Scientist: What stands out most on this target is an exposed tyrosine on a helix, with a proline right beside it. The protein is a BlaI/MecI/CopY family transcriptional regulator from Thalassobacter. What do we have to work with?

Colleague: These two sequences, the second being an antibody Fv.

Target: MPTAAKLRALLKAMEEDLGFTDWPEHSKDIYYALQLLSEDGQHASLAELKKHKLTAEIAYPTLFRGLQKLIEEGKIRRVGTARSGLYEVVGDSSSD
Starting antibody, VH then VL: VH: QVQLVQSGAEVKKPGASVKVSCKASGYTFEDFPISWVRQAPGQGLEWMGVIIVDDEPHYAQKLQGRVTMTTDTSTSTAYMELRSLRSDDTAVYYCARQFLWNFEVWGQGTTVTVSS VL: DIQMTQSPSSLSASVGDRVTITCRASEDISKYLSWYQQKPGKAPKLLIYAASNLQTGVPSRFSGSGSGTDFTLTISSLQPEDFATYYCQQYDDDPTFGQGTKLEIK

A model of the two together, with the target as the first chain:
């Protein structure tokens, strides 16, 4: 119990540093799922996102709205165009 | 090249069902949701529903209970079945590959005529 | 459902004219609006997404603006190939389309 409370408080502080103050909870969960799916420098697919424990229960309208907001705010971007539909997290990741 | 090729025109009687296919090529089928959109003669566009591969479809509320959308990844084909057809279901039925809610690639359309 | 109302329902214009089509949403949809072009017998073609972003391959004479409830598609210098019907589509929730605006040349 105290450990969960401390983790909750730490997460809130980290979310402020990420610029997520007042963001919808589902939009943040989408971002975190994409980070976890991308840990090895791979790009994440929509199918993987729909299966992820953080995002599997998010309804389609909410899921697409969250992805759109993350793209507009520069937190993620679309990778590929005509042949693949993948996502990457924008930042100082060492993809280079 | 990316394309969606739909099955041919159908003529049906009221009360029947129709199943339209949409075969995708030139891209990773499971990466993109497929929507179905219909257009009655001389009228505008009506969204019917969307499916992500291997997931539960999300249907337009007014069609709930009459429509079934499925995919077959082994053939890269999406299907839409509309049951209990009425004359006002006469329309051109399109499949569309989408990115988020933007319908970027469209099939050529399938005309379904429902007449007694 | 969010209702989309387009104006005008039809218009005639000459090649070279500046054309403006409007779309009104029944509630605030932020900037979650797309524009499509449809020629007779053809599938719709995406022109504009997120109110103002030009889709790849669309001529720069097309532009979009607006947010909230009021949106505008502009064709800065009408070409003969722009004769078509134009639809707006909101995607703040389940997609809905405007009823269309038929653009006739001349």
């Amino acid at each position: 119990m105290p450990t969960a409370a401390k983790l909750r408080a730490l997460l809130k502080a980290m979310e402020e540093d990420l610029g997520f103050t007042d963001w919808p909870e589902h939009s943040k969960d989408i971002y975190y799922a994409l980070q976890l799916l991308s840990e090895d420098g791979q790009h994440a697919s929509l199918a993987e996102l729909k299966k992820h424990k953080l995002t599997a229960e998010i309804a389609y309208p909410t899921l697409f709205r969250g992805l759109q907001k993350l793209i507009e705010e520069g937190k993620i971007r679309r990778v590929g165009t005509a042949r693949s539909g993948l996502y990457e997290v924008v930042g100082d990741s060492s993809s280079d | 090249q990316v394309q969606l090729v739909q099955s041919g025109a159908e003529v049906k009687k009221p009360g029947a069902s129709v199943k339209v296919s949409c075969k995708a090529s030139g891209y990773t089928f499971e990466d993109f949701p497929i929507s179905w959109v219909r257009q009655a003669p001389g009228q505008g566009l009506e969204w019917m529903g969307v499916i992500i591969v291997d997931d539960e479809p999300h249907y337009a509320q007014k069609l709930q209970g009459r429509v079934t959308m499925t995919t077959d990844t082994s053939t890269s084909t999406a299907y839409m079945e509309l049951r209990s057809l009425r004359s006002d279901d006469t329309a051109v039925y399109y499949c569309a590959r989408q990115f988020l809610w933007n319908f970027e690639v469209w099939g050529q359309g399938t005309t379904v005529t429902v007449s007694s | 459902d969010i209702q989309m109302t387009q104006s005008p329902s039809s218009l005639s214009a000459s090649v070279g004219d500046r054309v403006t089509i409007t779309c009104r949403a029944s509630e605030d949809i932020s900037k979650y609006l797309s524009w499509y072009q449809q020629k007779p017998g053809k599938a719709p073609k995406l022109l504009i997404y997120a109110a103002s972003n030009l889709q790849t391959g669309v001529p720069s004479r097309f532009s979009g603006s607006g947010s909230g409830t009021d949106f505008t598609l502009t064709i800065s210098s009408l070409q003969p190939e722009d004769f078509a019907t134009y639809y707006c589509q909101q995607y703040d929730d389940d997609p809905t389309f405007g009823q269309g605006t038929k653009l006739e040349i001349k």

Colleague: Your tyrosine is Tyr60, and the proline is Pro61. Residues with H: or L: belong to the antibody's heavy or light chain, and those without a prefix belong to the target. Numbers simply count along each chain. Everything here is computed, not measured: a model built the complexes, and the effects on binding were predicted by scoring those interfaces.

Scientist: And the rest of the site?

Colleague: Greasy helix residues such as Leu46, Phe64 and Leu67, several basic ones, including Lys50, Arg65 and Arg78, and a loop running from Thr81 to Gly85. The starting antibody is our first reference. Each design is compared with the reference of the moment and replaces it only if it is predicted to be better.

Scientist: Start with CDR-H2 and CDR-L1. How does H:I52K + L:Y32I look for binding?

Colleague: Poor; binding is predicted to deteriorate badly, so the reference stays. H:Ile52 packs against Leu46, Lys50 and Tyr60, and its backbone hydrogen-bonds to Tyr60. L:Tyr32 lies on Gln68. The model can't place either replacement with confidence. One likely problem is that H:Lys52 brings a positive charge towards Lys50.

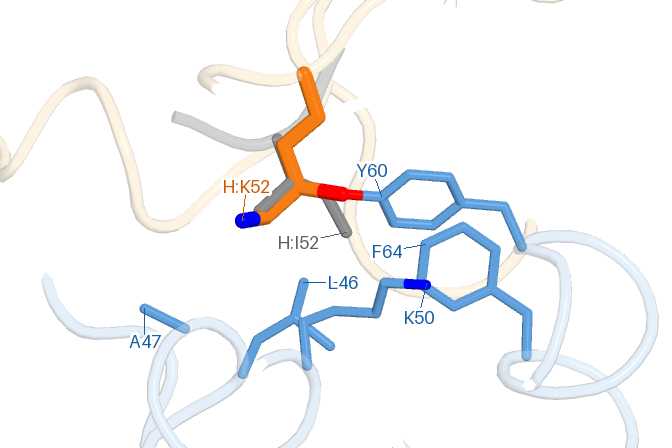
Close-up of H:I52K, with the old side chain in gray, the new one in orange and target residues Leu46, Ala47, Lys50, Tyr60 and Phe64 in blue. Only one of the repeated predictions is pictured each time, with dashes for its possible hydrogen bonds; the text goes by what most predictions agree on, which may be fewer bonds.

Scientist: Next, CDR-H1 and CDR-H3. Is H:F32T + H:R97D + H:L100Y a stronger or weaker binder than the reference?

Colleague: Weaker, by a wide predicted margin, and the reference holds. H:Phe32 covers Ser84 and Gly85. H:Arg97 hydrogen-bonds to the backbone of Ala82, though it sits near the like-charged Arg78. H:Leu100 nestles among Phe64, Leu67 and Gln68. None of the three new residues gets a trustworthy position. Tyrosine may be too bulky for leucine's place, but the mutations can't be separated.

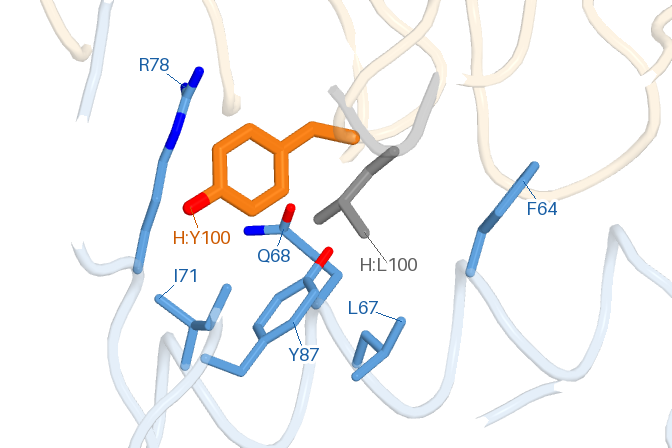
Close-up of H:L100Y laid onto the earlier design's pose, with target residues Phe64, Leu67, Gln68, Ile71, Arg78 and Tyr87.

Scientist: Does H:P33D + L:K31D leave binding intact?

Colleague: No, it is predicted to impair binding severely. The reference is unchanged. H:Pro33, in CDR-H1, rests on Leu46 and Phe64, while L:Lys31, in CDR-L1, forms a salt bridge with Glu72. Neither aspartate is placed reliably. The design probably suffers from its new negative charges, one facing greasy residues and the other facing an acid.

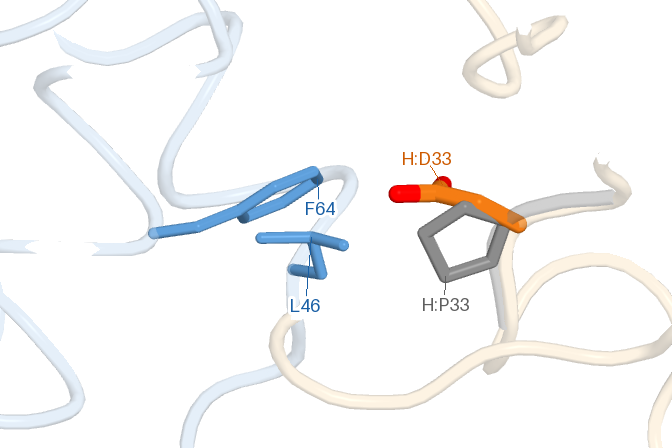
Close-up of H:P33D laid onto the earlier design's pose, with target residues Leu46 and Phe64.

Scientist: Describe the binding consequence of H:D31N + H:H58A.

Colleague: Decline, as predicted, so the reference remains. In CDR-H1, H:Asp31 hydrogen-bonds to the backbone of Gly85; H:Asn31 bonds to the backbone of Ser84 instead, still packing on Gly85. In CDR-H2, H:His58 covers Tyr60 and Pro61, but H:Ala58 reaches only Tyr60. H:Phe32 gains Arg83, and H:Ile52 loses Lys50. Alanine's small size may be part of the cost.

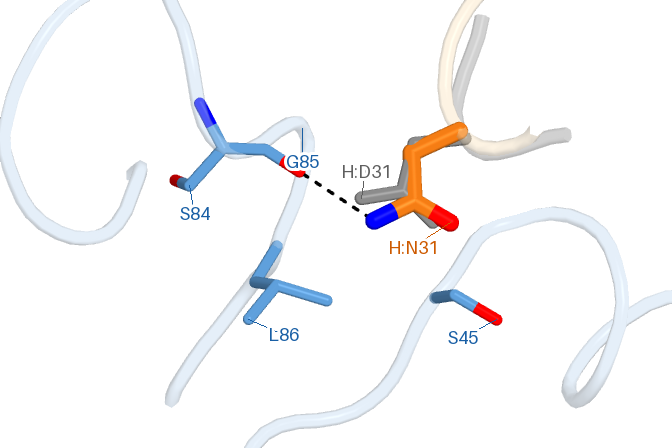
Close-up of H:D31N, with target residues Ser45, Ser84, Gly85 and Leu86.

Scientist: Is binding to the target preserved in H:E104N + L:A50G?

Colleague: No, it's predicted to be much reduced, and the reference stands. H:Glu104, in CDR-H3, makes a salt bridge with Arg78. L:Ala50, in CDR-L2, only grazes Gln68. The model is unsure where both replacements go. Asparagine has no charge to offer Arg78, which is a plausible reason for the loss.

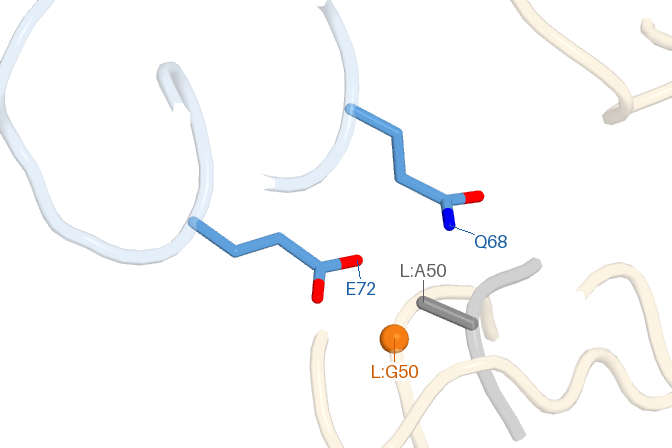
Close-up of L:A50G, with target residues Gln68 and Glu72.

Scientist: How does H:F99V + L:Y32F + L:D93R look for binding?

Colleague: Poor; binding is predicted to deteriorate, and the reference is kept. In CDR-H3, H:Phe99 packs on Ile71, Arg78 and Tyr87, whereas H:Val99 keeps only Arg78. L:Phe32 still lies on Gln68, and L:Arg93, in CDR-L3, makes only slight contact with Pro61 and Arg65. Elsewhere, H:Asp55 loses its contacts with Tyr60, H:Phe32 gains Arg83, and H:Arg97 moves away from Arg78. Valine is smaller and has no ring, which may explain some of the decline.

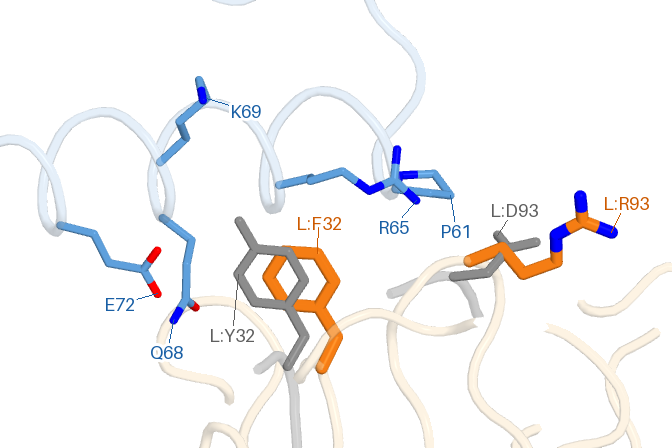
Close-up of L:Y32F and L:D93R, with target residues Pro61, Arg65, Gln68, Lys69 and Glu72.

Scientist: Is H:P33A + H:L100F + L:Y32N stronger or weaker than the reference?

Colleague: Much weaker, according to the prediction, so no change of reference. H:Ala33 leaves only faint contact with Leu46 and Phe64. H:Phe100 gives up Phe64 for Ile71 while keeping Leu67 and Gln68. L:Asn32 just brushes Arg65 and Gln68. H:Asp55 stops packing on Tyr60, yet H:Phe32 gains Arg78, and L:Tyr91 gains packing and a hydrogen bond with Gln68. With gains as well as losses, the contacts don't fully explain so large a drop.

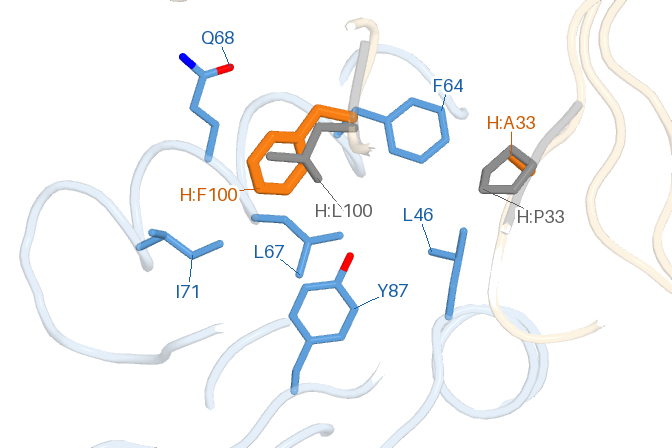
Close-up of H:L100F and H:P33A, with target residues Leu46, Phe64, Leu67, Gln68, Ile71 and Tyr87.

Scientist: Back to CDR-H2. Does H:I52L + H:H58Y leave binding intact?

Colleague: Yes, and it is predicted to improve it. This design becomes the reference. H:Leu52 exchanges Lys50 and Tyr60 for Ala47, keeping Leu46, while H:Tyr58 still covers Tyr60 and Pro61. Several contacts go: H:Pro33 with Phe64, H:Asp55 packing on Tyr60, and the backbone hydrogen bonds of H:Ile52 and H:Glu56 to Tyr60. The contact list therefore doesn't account for the gain, and the two mutations can't be told apart.

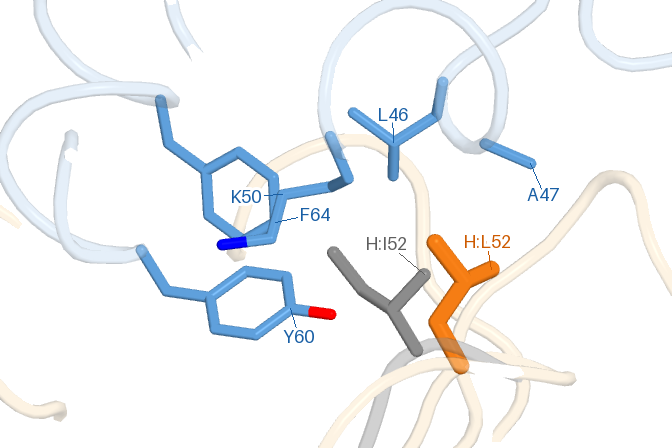
Close-up of H:I52L, with target residues Leu46, Ala47, Lys50, Tyr60 and Phe64.

Scientist: On that new reference, describe the binding consequence of H:T28I + H:V50A + H:F99W.

Colleague: Improvement, by prediction, and these three mutations are carried forward too. H:Ile28, in CDR-H1, keeps the backbone-to-backbone hydrogen bond with Arg83; it loses threonine's side-chain bond there but packs on Ser84. In CDR-H2, H:Val50 had touched Tyr60, and H:Ala50 has no lasting contact. H:Trp99 spans Arg78, Gly85 and Tyr87, giving up Ile71. H:Trp101 loses Pro61. Tryptophan's larger aromatic surface may help, though nothing isolates it.

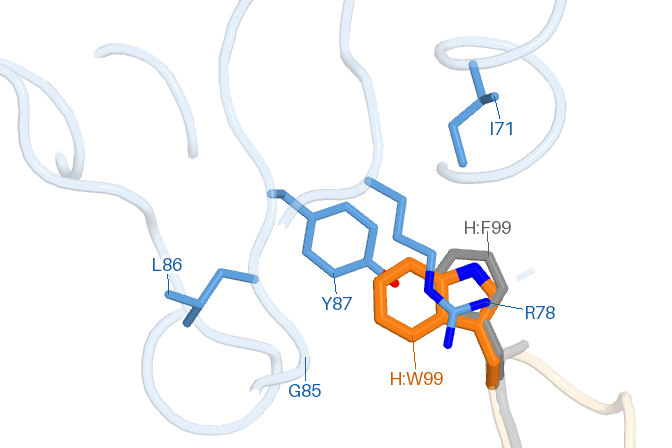
Close-up of H:F99W, with target residues Ile71, Arg78, Gly85, Leu86 and Tyr87.

Scientist: Is binding preserved in H:G26S + H:D31E + H:F32I?

Colleague: No, it's predicted to be greatly reduced. The reference stays put. All three residues are in CDR-H1: H:Gly26 lightly touches Ala82 and Arg83, H:Asp31 bonds to the backbone of Gly85, and H:Phe32 packs on Ser84 and Gly85. The model settles on no dependable placement for the new side chains. Glutamate keeps the charge but is longer, so it may not fit as aspartate does.

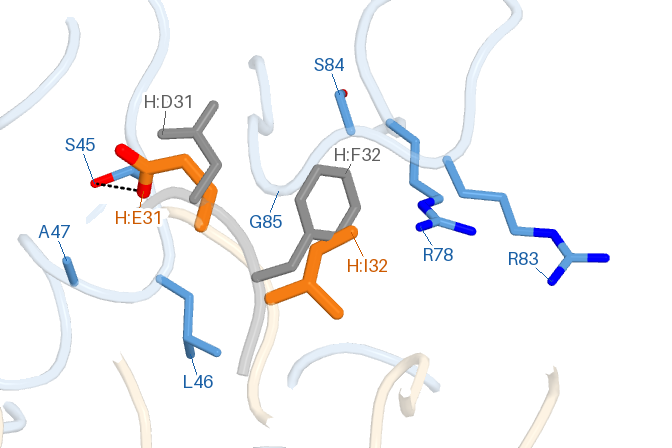
Close-up of H:D31E and H:F32I, with target residues Ser45, Leu46, Ala47, Arg78, Arg83, Ser84 and Gly85.

Scientist: How does H:Y58V + H:W99S look for binding?

Colleague: Poor; a steep deterioration is predicted, and the reference survives. H:Tyr58 covers Tyr60 and Pro61, and H:Trp99 packs on Arg78, Gly85 and Tyr87. Neither substitute is positioned with any certainty. Both mutations remove an aromatic ring, which is probably costly at a site lined with Tyr60 and Tyr87.

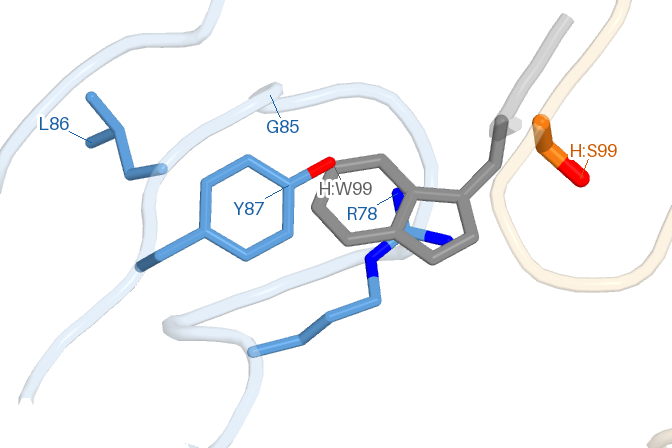
Close-up of H:W99S, with target residues Arg78, Gly85, Leu86 and Tyr87.

Scientist: Is H:I28T + H:W101G a stronger or weaker binder than the reference?

Colleague: Weaker, the predictions say, so the reference is retained. H:Thr28 keeps the backbone bond to Arg83 but not the packing on Ser84. In CDR-H3, H:Trp101 packs on Tyr60 and Phe64, while H:Gly101 has only a trace of contact with Phe64. H:Asp55 loses its salt bridge with Lys50, and L:Asp92 gains one with Arg65. Glycine has no side chain to fill tryptophan's place, a likely contributor.

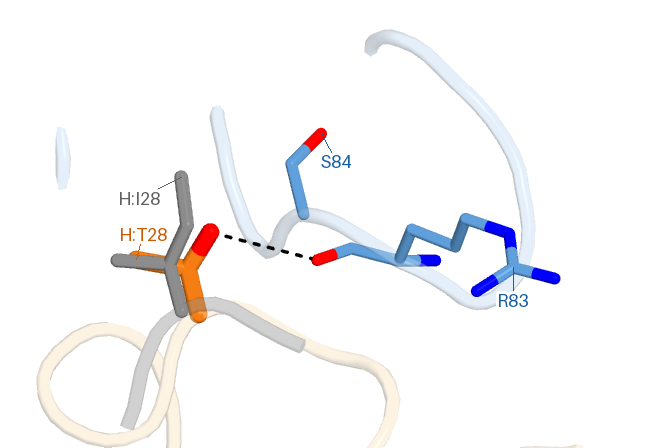
Close-up of H:I28T, with target residues Arg83 and Ser84.

Scientist: Does H:W101F + L:D93N leave binding intact?

Colleague: Yes, essentially untouched in the predictions, so the reference isn't replaced. H:Phe101 packs on Pro61 and Phe64 rather than Tyr60 and Phe64. L:Asn93 touches Pro61 and Arg65 as lightly as L:Asp93 did. H:Trp99 shifts to Ile71 and a hydrogen bond with Tyr87, no longer packing on Gly85 or Tyr87, and H:Val2 gains Ala82. Phenylalanine is still aromatic and greasy, which may be why the swap is tolerated.

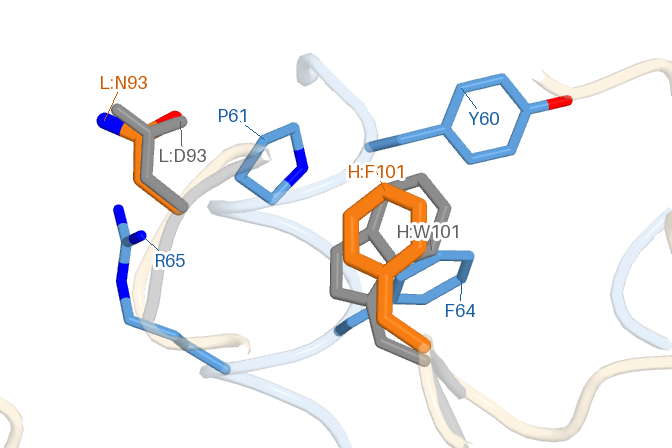
Close-up of H:W101F and L:D93N, with target residues Tyr60, Pro61, Phe64 and Arg65.

Scientist: Describe the binding consequence of H:D54W + L:Y32F.

Colleague: Decline, again a prediction, and the reference carries on. H:Asp54, in CDR-H2, makes marginal contact with Lys51, and H:Trp54 finds no stable partner. L:Phe32 packs on Arg65 as well as Gln68, so that side looks no poorer. Losing a negative charge near Lys51 could matter, but the pair isn't separated.

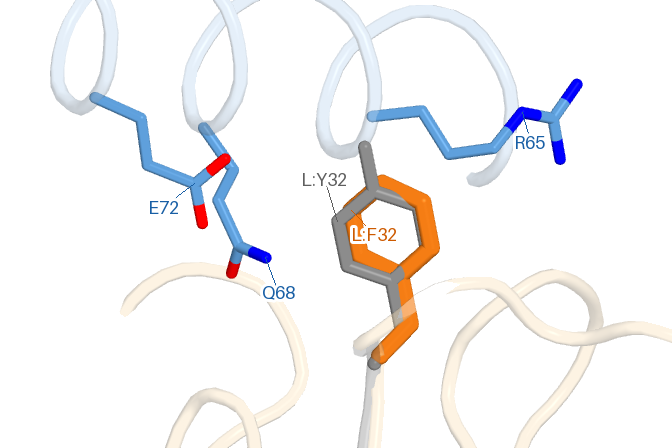
Close-up of L:Y32F, with target residues Arg65, Gln68 and Glu72.

Scientist: Is binding preserved in H:W101F + L:D92Y?

Colleague: Preserved and improved, by prediction, and this is the new reference. H:Phe101 again takes Pro61 and Phe64, and H:Trp99 again moves to Ile71 and a hydrogen bond with Tyr87. In CDR-L3, L:Tyr92 keeps the backbone hydrogen bond to Arg65 and adds packing on it. L:Tyr32 also gains a hydrogen bond to Arg65's backbone. As H:W101F was neutral alongside L:D93N, L:Tyr92 may well supply the gain, but it isn't tested alone.

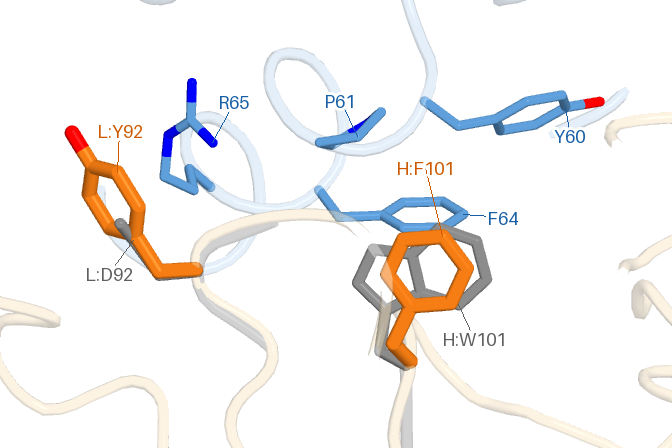
Close-up of H:W101F and L:D92Y, with target residues Tyr60, Pro61, Phe64 and Arg65.

Scientist: From there, how does H:W99F + H:F101Y + L:D93N look for binding?

Colleague: Poor; binding is predicted to deteriorate, and the reference keeps its place. H:Phe99 packs on Ile71, Arg78 and Tyr87 but loses tryptophan's hydrogen bond to Tyr87. H:Tyr101 holds the same neighbours, Pro61 and Phe64, and L:Asn93 packs on Pro61. The lost hydrogen bond is a possible reason.

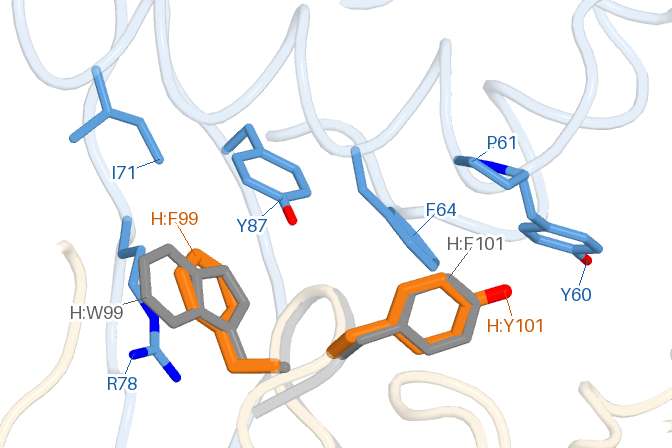
Close-up of H:W99F and H:F101Y, with target residues Tyr60, Pro61, Phe64, Ile71, Arg78 and Tyr87.

Scientist: Is H:P33A + H:L52F + H:W99F stronger or weaker than the reference?

Colleague: Far weaker, in the model's estimate, leaving the reference as it was. H:Pro33 packs on Leu46, H:Leu52 on Leu46 and Ala47, and H:Trp99 on Ile71 and Arg78. All three replacements are left without a credible position. Phenylalanine may be too large for leucine's spot at position 52, but that remains a guess.

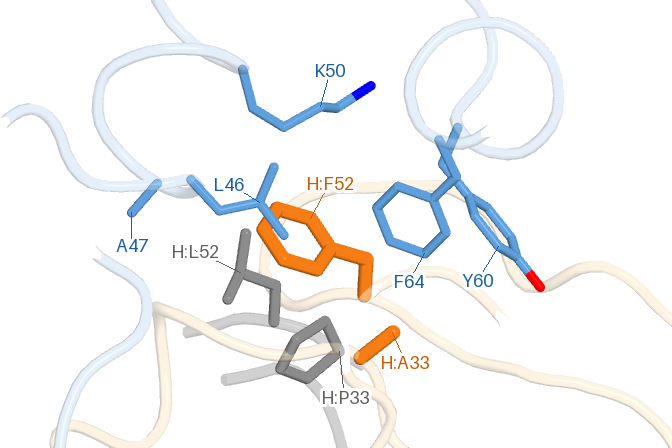
Close-up of H:L52F and H:P33A, with target residues Leu46, Ala47, Lys50, Tyr60 and Phe64.

Scientist: Does H:Y27K + L:Y91I leave binding intact?

Colleague: No, it is predicted to impair binding heavily, and the reference stays. H:Tyr27, in CDR-H1, packs on Arg83, but H:Lys27 only skims Ala82. L:Tyr91 loses its packing and hydrogen bond with Gln68, as L:Ile91 hardly meets it. H:Ile28 and H:Asp31 also lose their contacts with the loop, though H:Asp54 gains a salt bridge with Lys51. Lysine's positive charge near Arg83 is a likely part of the problem.

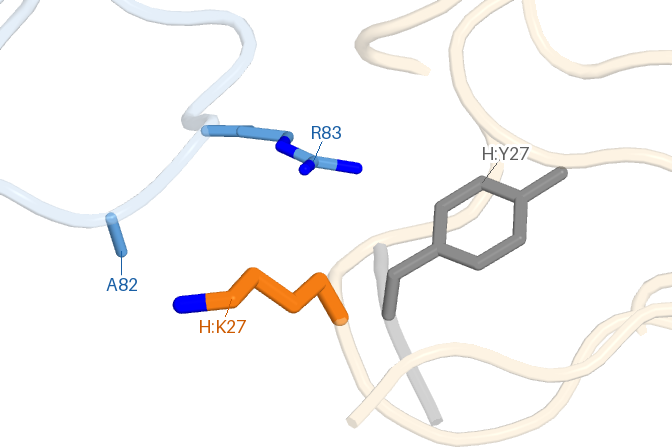
Close-up of H:Y27K, with target residues Ala82 and Arg83.

Scientist: So which design is the overall best?

Colleague: The current reference, predicted to be far better than the start. It carries H:T28I + H:V50A + H:I52L + H:H58Y + H:F99W + H:W101F + L:D92Y.

Best design, VH then VL: VH: QVQLVQSGAEVKKPGASVKVSCKASGYIFEDFPISWVRQAPGQGLEWMGAILVDDEPYYAQKLQGRVTMTTDTSTSTAYMELRSLRSDDTAVYYCARQWLFNFEVWGQGTTVTVSS VL: DIQMTQSPSSLSASVGDRVTITCRASEDISKYLSWYQQKPGKAPKLLIYAASNLQTGVPSRFSGSGSGTDFTLTISSLQPEDFATYYCQQYYDDPTFGQGTKLEIK

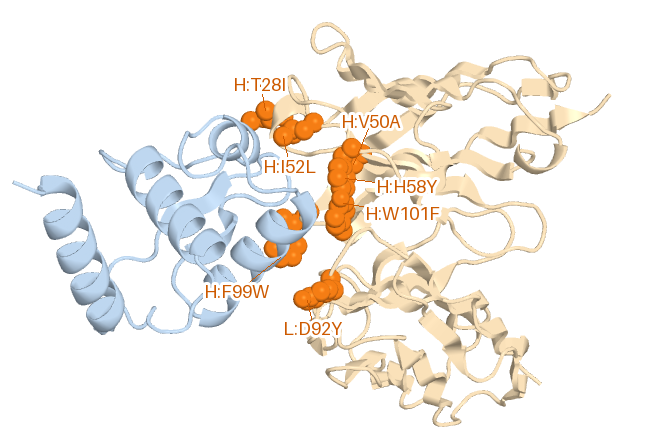
The whole final complex, with the target in pale blue, the binder in pale orange and the side chains that differ from the start as orange spheres.

Scientist: What does this target want from a binder?

Colleague: The predictions favor aromatic side chains around Tyr60, Pro61 and Phe64: tyrosine at H:58, and phenylalanine or tryptophan at H:101. Tryptophan at H:99 suits Ile71, Arg78 and Tyr87; designs with valine, serine or phenylalanine in its place all fall. At H:52 they favor leucine against Leu46 and Ala47, with lysine and phenylalanine both appearing in failed designs. Leucine at H:100 and proline at H:33 are best left alone.

Scientist: And the polar and charged positions?

Colleague: The predictions favor keeping H:Glu104 for Arg78 and H:Asp31 for the loop, where even asparagine and glutamate come with losses. H:Tyr27 and H:Ile28 serve the same loop. On the light chain, they favor tyrosines at 32, 91 and 92, facing Arg65 and Gln68. What to avoid is added lysine near Lys50 or Arg83, acid against Leu46 and Phe64, and small residues where a ring does the packing. Most mutations came in groups, so each of these lessons is a lead to test singly.